Side-chain swaps in a minibinder against a Paenibacillus Knr4/Smi1-like protein

A loop tyrosine, met by leucine and phenylalanine side chains from the binder, marks this site on a Knr4/Smi1-like domain-containing protein from Paenibacillus. Every structure and binding outcome here is a computational prediction, and none comes from an assay.

Target sequence: MSKLITASLEALKKVIYNNKNFSIQRNLGFQLTCRFSFSKPVLLKEIKDFEAETELKLPEDYKFFLSLHNGMELYKDVEESAPHWHIFGVDEILDALEKFPTPEHVYVIAKFSETLICVNSDYVKQGRKDYLFDQSIYTSARDNGEPLNLSFELWLDRLLVSQGDQFWLWNGITPENLNKYFP

Starting 93-residue minibinder: LEELLRRVERYVEELRAIGDMLLKDVDEAFEMLYDFVKRHLAPNFPEVLEEAEAIRDEPDKDEADRRARALFHHILRRVLRVFLDLRYARRRQ

Predicted complex (target, then binder):
């Protein structure tokens, strides 16, 4: 039972209640109108079948999330012209294993454009809580991502507080310094 | 705004081509990445060029490849973030 996941999702749902379309602020001061979707709970059998078939271990906080929602989509652009966060349910994790080849101890649980959020299954089996790292679709097979040093529940809470921002990236880009990055 | 967006779009296209090459031939991909860094990033980010040069001088092949992929990942994430922000800006004009 994760009190943090429960609190984070309840806070989000309270804020978006009565508002089919929700506005958030993006970098450079622009507002994005977005929607959310929350899948129904996972069946316990699906978790057990996944772990038995793949020999990968899902973290306990992630299993609790799945017991509430077997996947969700966050900050989906109503104009459908921009990427959004897709947090995977069990079937989507299985599909991603085929689509984004990763080392046998790694699997993908979330995606935003070319960015993948990955789990180190060996860390989970060891009882470590710092099992997340990011990766790209181009480098996923080599385990060359950056450690987030976060569990899913901590990552999700910060993701929602930042309204879907990639909060772990250094963000020194402003309207005033854009030309520095792209002269 | 449109001119900056077109320039960043070309950078994204180059980075995606480098990414596709990383899946095939890491040595070729690194040469493409080194050239990208030198042409586009070195004037304002000399530390990125310094890392690329250190990778080229690294005698341990496996470490060089690891660092090359890490450098590519670092650059890709930040360029893509700027690209998306500029696309939003264009929509609002």
């Amino acid at each position: 039972m994760s009190k943090l996941i429960t609190a984070s999702l309840e806070a989000l749902k309270k804020v978006i209640y009565n508002n089919k379309n929700f506005s958030i602020q993006r970098n450079l001061g622009f507002q994005l109108t977005c929607r959310f979707s929350f899948s129904k709970p996972v069946l316990l059998k699906e978790i057990k079948d996944f772990e038995a078939e793949t020999e990968l271990k899902l973290p306990e906080d992630y299993k609790f999330f799945l017991s509430l929602h077997n996947g969700m989509e966050l900050y989906k652009d109503v104009e459908e012209s921009a990427p959004h966060w897709h947090i995977f349910g069990v079937d989507e994790i299985l599909d991603a294993l085929e689509k984004f080849p990763t080392p046998e101890h790694v699997y993908v649980i979330a995606k935003f454009s070319e960015t993948l959020i990955c789990v180190n299954s060996d860390y989970v089996k060891q009882g470590r809580k710092d099992y997340l790292f990011d990766q790209s679709i181009y480098t996923s097979a080599r385990d060359n991502g950056e450690p987030l040093n976060l569990s899913f529940e901590l990552w999700l809470d910060r993701l929602l507080v930042s309204q879907g921002d990639q909060f772990w990236l250094w963000n020194g880009i402003t309207p005033e310094n854009l030309n520095k990055y792209f002269p | 705004l449109e001119e900056l967006l077109r320039r960043v779009e070309r950078y994204v296209e180059e980075l995606r081509a480098i990414g596709d090459m990383l899946l095939k031939d890491v040595d070729e991909a690194f040469e493409m990445l080194y050239d990208f860094v030198k042409r586009h990033l070195a004037p304002n980010f000399p530390e990125v060029l310094e890392e690329a040069e250190a990778i080229r001088d690294e005698p341990d092949k496996d470490e060089a490849d690891r660092r090359a992929r890490a450098l590519f990942h670092h650059i890709l994430r930040r360029v893509l973030r700027v690209f998306l922000d500029l696309r939003y800006a264009r929509r609002r004009q």

Each step is compared with the parent sequence, meaning the best design up to that point.

Step 1. Which direction does the predicted affinity move with H73R? Prediction: Sharply upward. On binder helix 4, His73 hydrogen-bonds to target Asp134. Arginine instead hydrogen-bonds to target Gln135 and Thr139 and forms salt bridges with Asp143 and Glu146. Its reach and positive charge appear to suit this acidic loop. The swap joins the parent sequence.

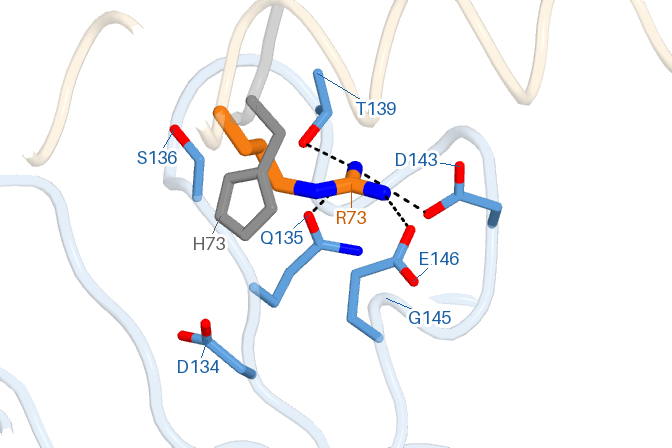
H73R beside target Asp134, Asp143 and Glu146, with the old side chain gray, the new one orange and target residues blue. Here and below, any dashes link polar atoms that lie close in one sampled model; some don't hold up in repeat predictions, and the text doesn't count them.

Step 2. If you tried R77S + R92Q, what outcome for binding would you anticipate? Prediction: An improvement. On helix 4, binder Ser77 trades arginine's salt bridge with target Asp134 for a hydrogen bond to Thr115. Binder Gln92 keeps the hydrogen bond to the backbone of target Gln31 and adds contact with Phe30. Either swap could be responsible, and both are carried forward.

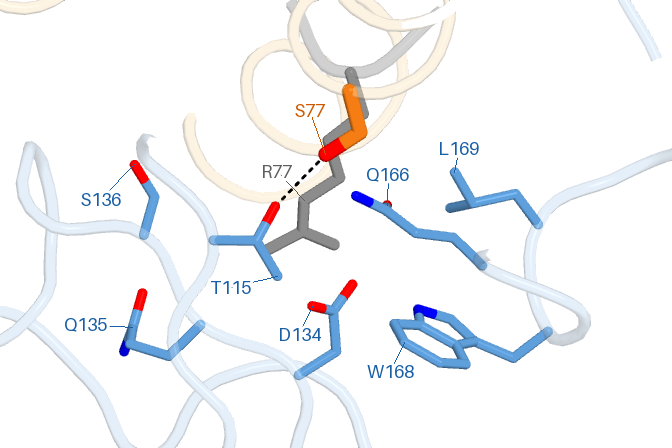
R77S near target Thr115, Asp134 and Leu169.

Step 3. How would you characterise the binding outcome of N44Y + R78K? Prediction: Essentially unchanged binding. In a binder loop, Tyr44 reaches target Pro183, where asparagine only grazed Tyr181. On helix 4, binder Lys78 retains target Ile173 but loses Leu169 and the hydrogen bond to Trp170's backbone. Gain and loss may cancel, and the parent sequence stands.

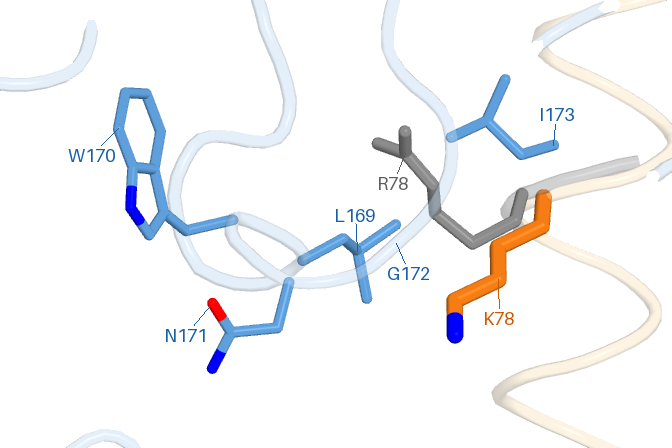
R78K near target Leu169, Trp170 and Ile173.

Step 4. Which way does the computed affinity move with N44Y + D85E + Q92V? Prediction: Steeply downward. On helix 4, binder Glu85 gains a salt bridge with target Arg26 but forfeits aspartate's hydrogen bond to Asn27. Binder Val92 loses the bond to the backbone of target Gln31. Binder Tyr44, here against target Lys180 and Pro183, is tolerated in step 3, so suspicion falls on the other swaps.

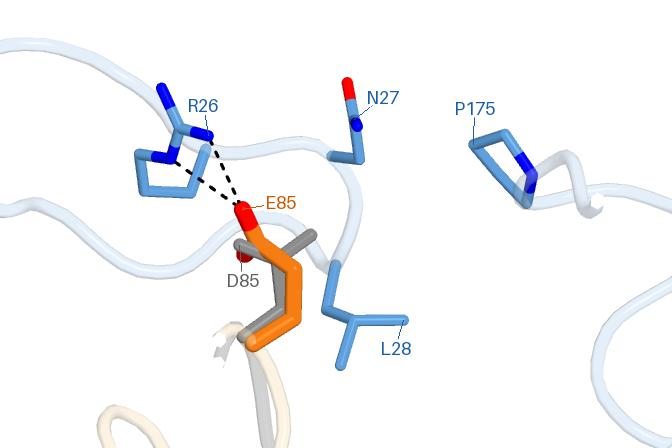
D85E beside target Arg26, Asn27 and Leu28.

Step 5. What would you expect L4Q + D20K + R78I to do to binding? Prediction: Improve it. On helix 1, binder Gln4 hydrogen-bonds to the target backbone at Asn179 and Phe182, where leucine had no lasting contact. Binder position 20 only skims target Tyr138, before and after. Binder Ile78 gives up the bond to target Trp170 but lies against Leu169, Ile173 and Thr174, a largely nonpolar patch that plausibly suits it. No swap is isolated, and all three enter the parent sequence.

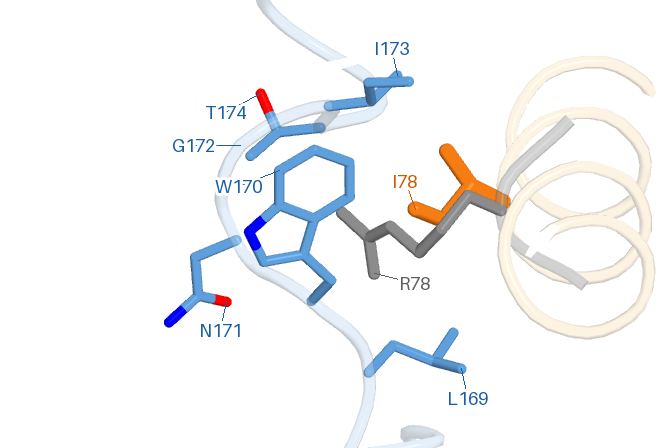
R78I among target Leu169, Ile173 and Thr174.

Step 6. How would you describe binding after R66E + L86G? Prediction: Severely impaired. No reliable bound arrangement emerges for these helix 4 swaps, so the reasons are inferred. Binder Arg66 pairs with target Glu146, which glutamate would repel. Binder Leu86 hardly meets the target, but glycine could loosen the helix.

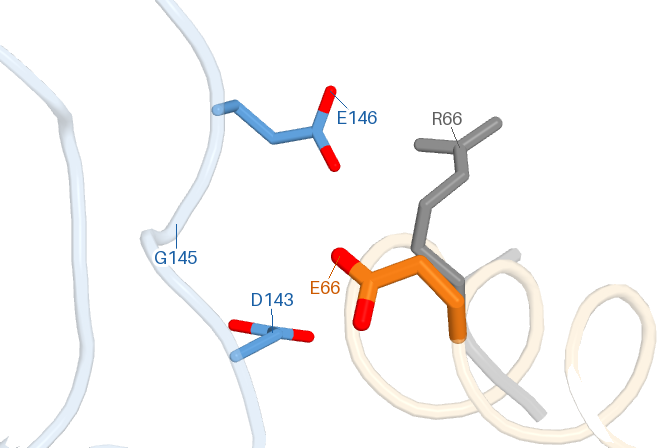
R66E laid onto the parent's pose, near target Asp143 and Glu146.

Step 7. Where does the modelled affinity go with F45W + E47Y? Prediction: It stays about level. The binder's loop residue Phe45 touches target Ile173, Asn177, Leu178 and Tyr181, whereas tryptophan touches Trp170 and Tyr181. On helix 3, binder Tyr47 rests on target Trp170, as glutamate did. The added bulk seems merely to redistribute contact, and neither swap is kept.

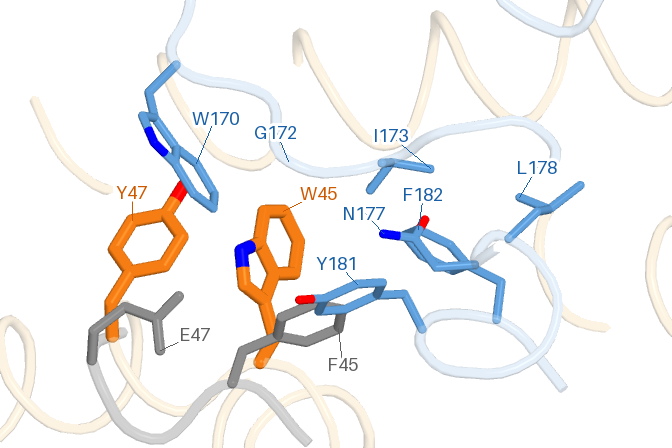
F45W + E47Y around target Trp170, Ile173 and Tyr181.

Step 8. If you tried R73Q + A89E, what would you anticipate for binding? Prediction: A large decline. The binder cannot be placed with confidence. A neutral glutamine at binder position 73 cannot form salt bridges with target Asp143 and Glu146, an explanation consistent with step 1. Binder Glu89 may contribute by putting charge beside target Phe30.

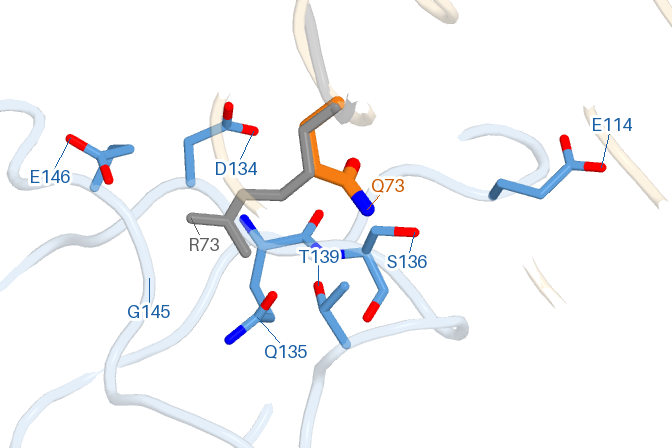
R73Q laid onto the parent's pose, near target Gln135, Thr139 and Glu146.

Step 9. How would you characterise binding with F45S + V82L? Prediction: About unchanged. Binder Ser45 sheds nearly all the ring's contacts. On helix 4, binder Leu82 meets target Ile173, Leu178 and Phe182, where valine met Pro175 and Leu178. Leucine may compensate, or the ring may matter less than its contacts suggest. The parent sequence stays.

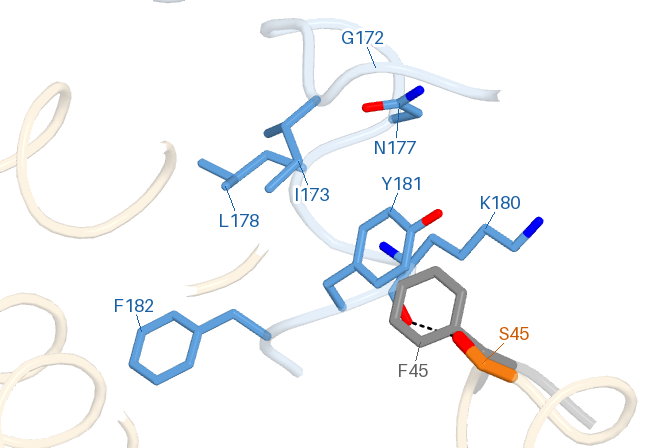
F45S near target Ile173, Leu178 and Tyr181.

Step 10. Which direction does the expected affinity take with L80G + Y88Q + A89P? Prediction: Far downward. Binder Gln88 loses tyrosine's packing against target Arg26 and Leu32, and binder Pro89 loses target Phe30. Binder Leu80 has little contact to lose. Glycine and proline both tend to destabilise helices, so helix 4 itself may also suffer.

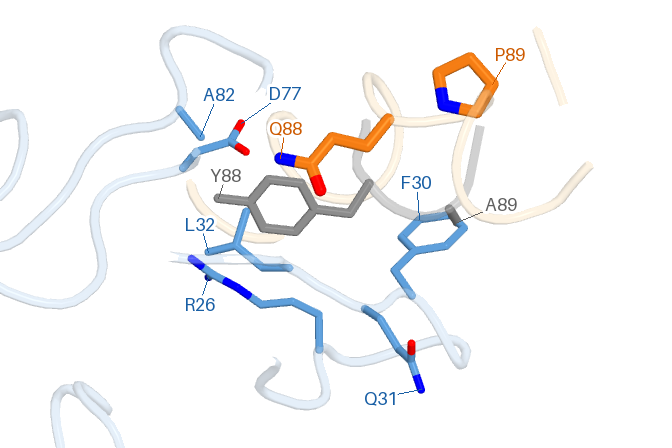
Y88Q + A89P beside target Arg26, Phe30 and Leu32.

Step 11. What binding outcome would you anticipate from R81K? Prediction: Essentially no change. On helix 4, binder Lys81 preserves the salt bridge with target Asp165 while losing contact with Pro175. Either positive side chain apparently serves. The parent sequence retains arginine.

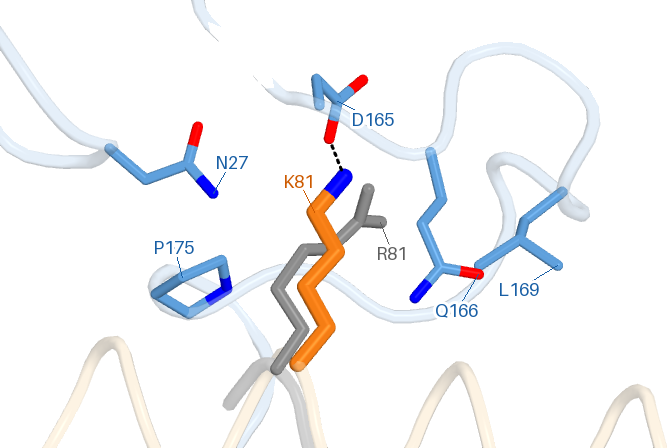
R81K near target Asp165 and Pro175.

Step 12. How would you describe the binding outcome of R69M + Y88W? Prediction: Roughly unchanged binding. On helix 4, binder Met69 still lies against target Thr139, Arg142 and Asp143, without arginine's salt bridge to Asp143. Binder Trp88 keeps tyrosine's contacts, adding target Phe30 and a hydrogen bond to Asp77. The bridge may be dispensable, or its loss offset. Neither swap is adopted.

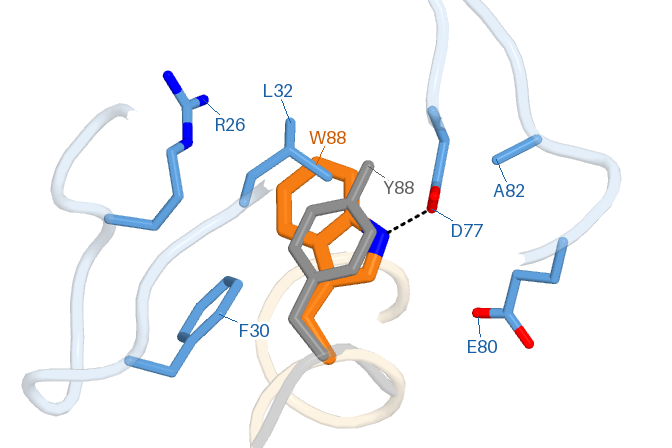
Y88W among target Arg26, Phe30, Leu32 and Asp77.

Step 13. Which way does the predicted affinity shift with L22E + F72Y + A89Y? Prediction: Downward. On helix 1, binder Glu22 turns a marginal contact into a salt bridge with target Arg142, while binder Leu23 loses its backbone hydrogen bond to that residue. Binder Tyr72 and Tyr89 keep their target partners, Tyr138 and Phe30. Some packing against target Phe182 and Pro183 disappears, but the contacts do not clearly explain the decline.

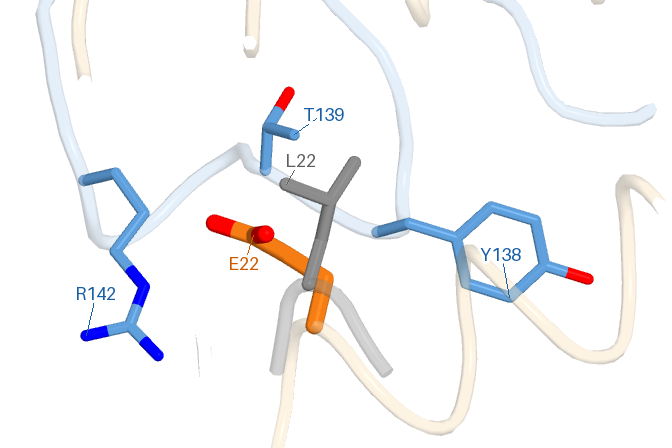
L22E beside target Tyr138, Thr139 and Arg142.

Step 14. If you tried K24T + E47D, what would you expect of binding? Prediction: Little or no change. On helix 1, binder position 24 only brushes target Arg142 either way. The shorter binder Asp47 loses target Trp170, while binder His74 gains a hydrogen bond to that residue's backbone. Both swapped positions seem peripheral, and the parent sequence stands.

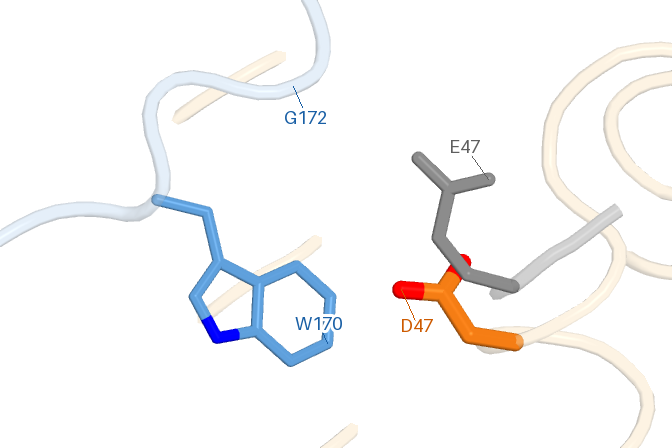
E47D near target Trp170 and Gly172.

Step 15. How would you characterise binding after G19M + N44M + L86S? Prediction: Greatly impaired. No dependable complex emerges, and the parent's contacts explain little: binder Asn44 touches target Tyr181, while binder Gly19 and Leu86 scarcely reach the target. Methionine at position 19, on helix 1, might crowd target Tyr138, or serine might weaken helix 4.

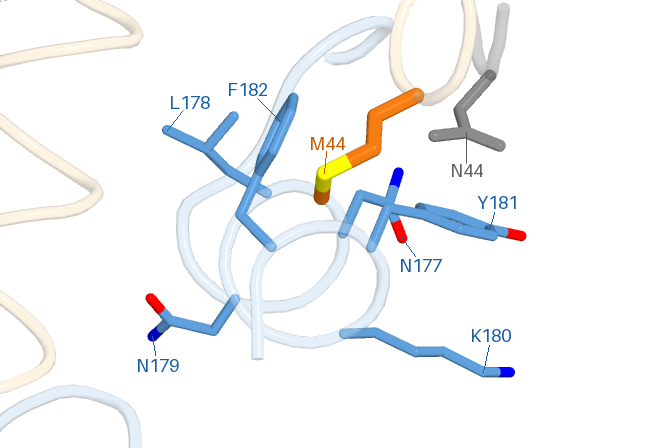
N44M laid onto the parent's pose, near target Lys180 and Tyr181.

Step 16. Where does the computed affinity move with R16Y + R69D? Prediction: Sharply downward. The binder's placement becomes uncertain. On helix 1, tyrosine cannot maintain binder Arg16's salt bridge with target Glu114, and binder Asp69 would face the like charge of target Asp143. Since methionine is tolerated at 69 in step 12, repulsion or lost packing is likelier to matter there than the missing bridge alone.

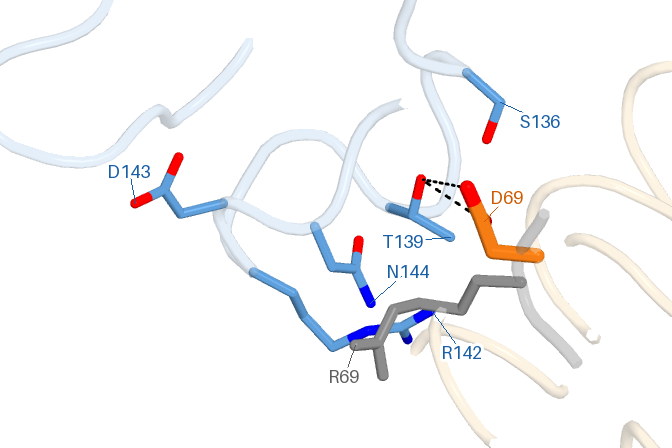
R69D near target Thr139, Arg142 and Asp143.

Step 17. What outcome for binding would you anticipate from L22F + A89L? Prediction: Essentially no change. Binder Phe22 settles against target Thr139, which leucine only grazed, while binder Leu89 meets target Phe30 more loosely than alanine did. Extra nonpolar bulk brings no evident benefit, and neither swap is kept.

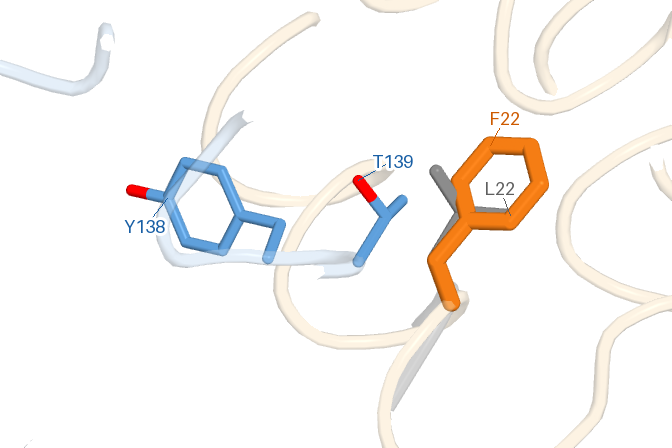
L22F beside target Tyr138 and Thr139.

The best design overall comes from step 5. It carries L4Q + D20K + H73R + R77S + I78 in place of Arg78 + R92Q and is predicted to bind far better than the start.

Final sequence: LEEQLRRVERYVEELRAIGKMLLKDVDEAFEMLYDFVKRHLAPNFPEVLEEAEAIRDEPDKDEADRRARALFRHILSIVLRVFLDLRYARRQQ

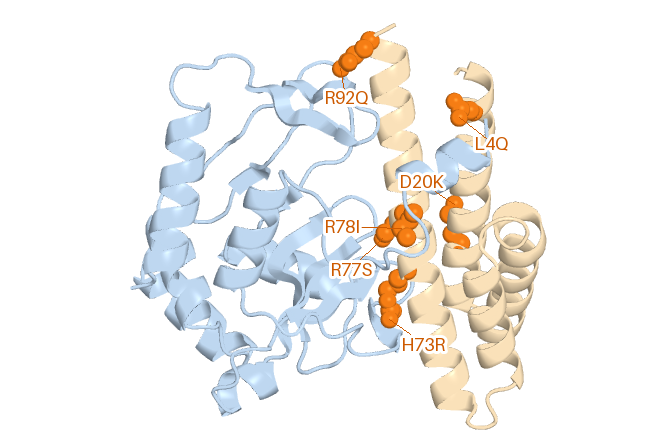
The final complex, with the target pale blue, the binder pale orange and side chains that differ from the start as orange spheres.

The predictions favor an interface carried by binder helix 4. The clearest preference is for binder Arg73, facing target Asp143 and Glu146. Positive side chains at binder positions 16, 66, 81, 87 and 91 meet target acids too, although 87 and 91 are never varied and 81 also accepts lysine. Binder Ser77 and Gln92 are favored together, as are Gln4 and Ile78 alongside Lys20, supplying uncharged hydrogen-bonding groups and nonpolar packing. Binder Phe72 and Leu76 cover target Tyr138, and Asp85 and an aromatic ring at 88 look worth keeping in the binder.

On the less certain evidence of combined swaps, the predictions favor avoiding acids at binder positions 66 and 69, glycine or proline within helix 4, and small replacements for binder Leu86.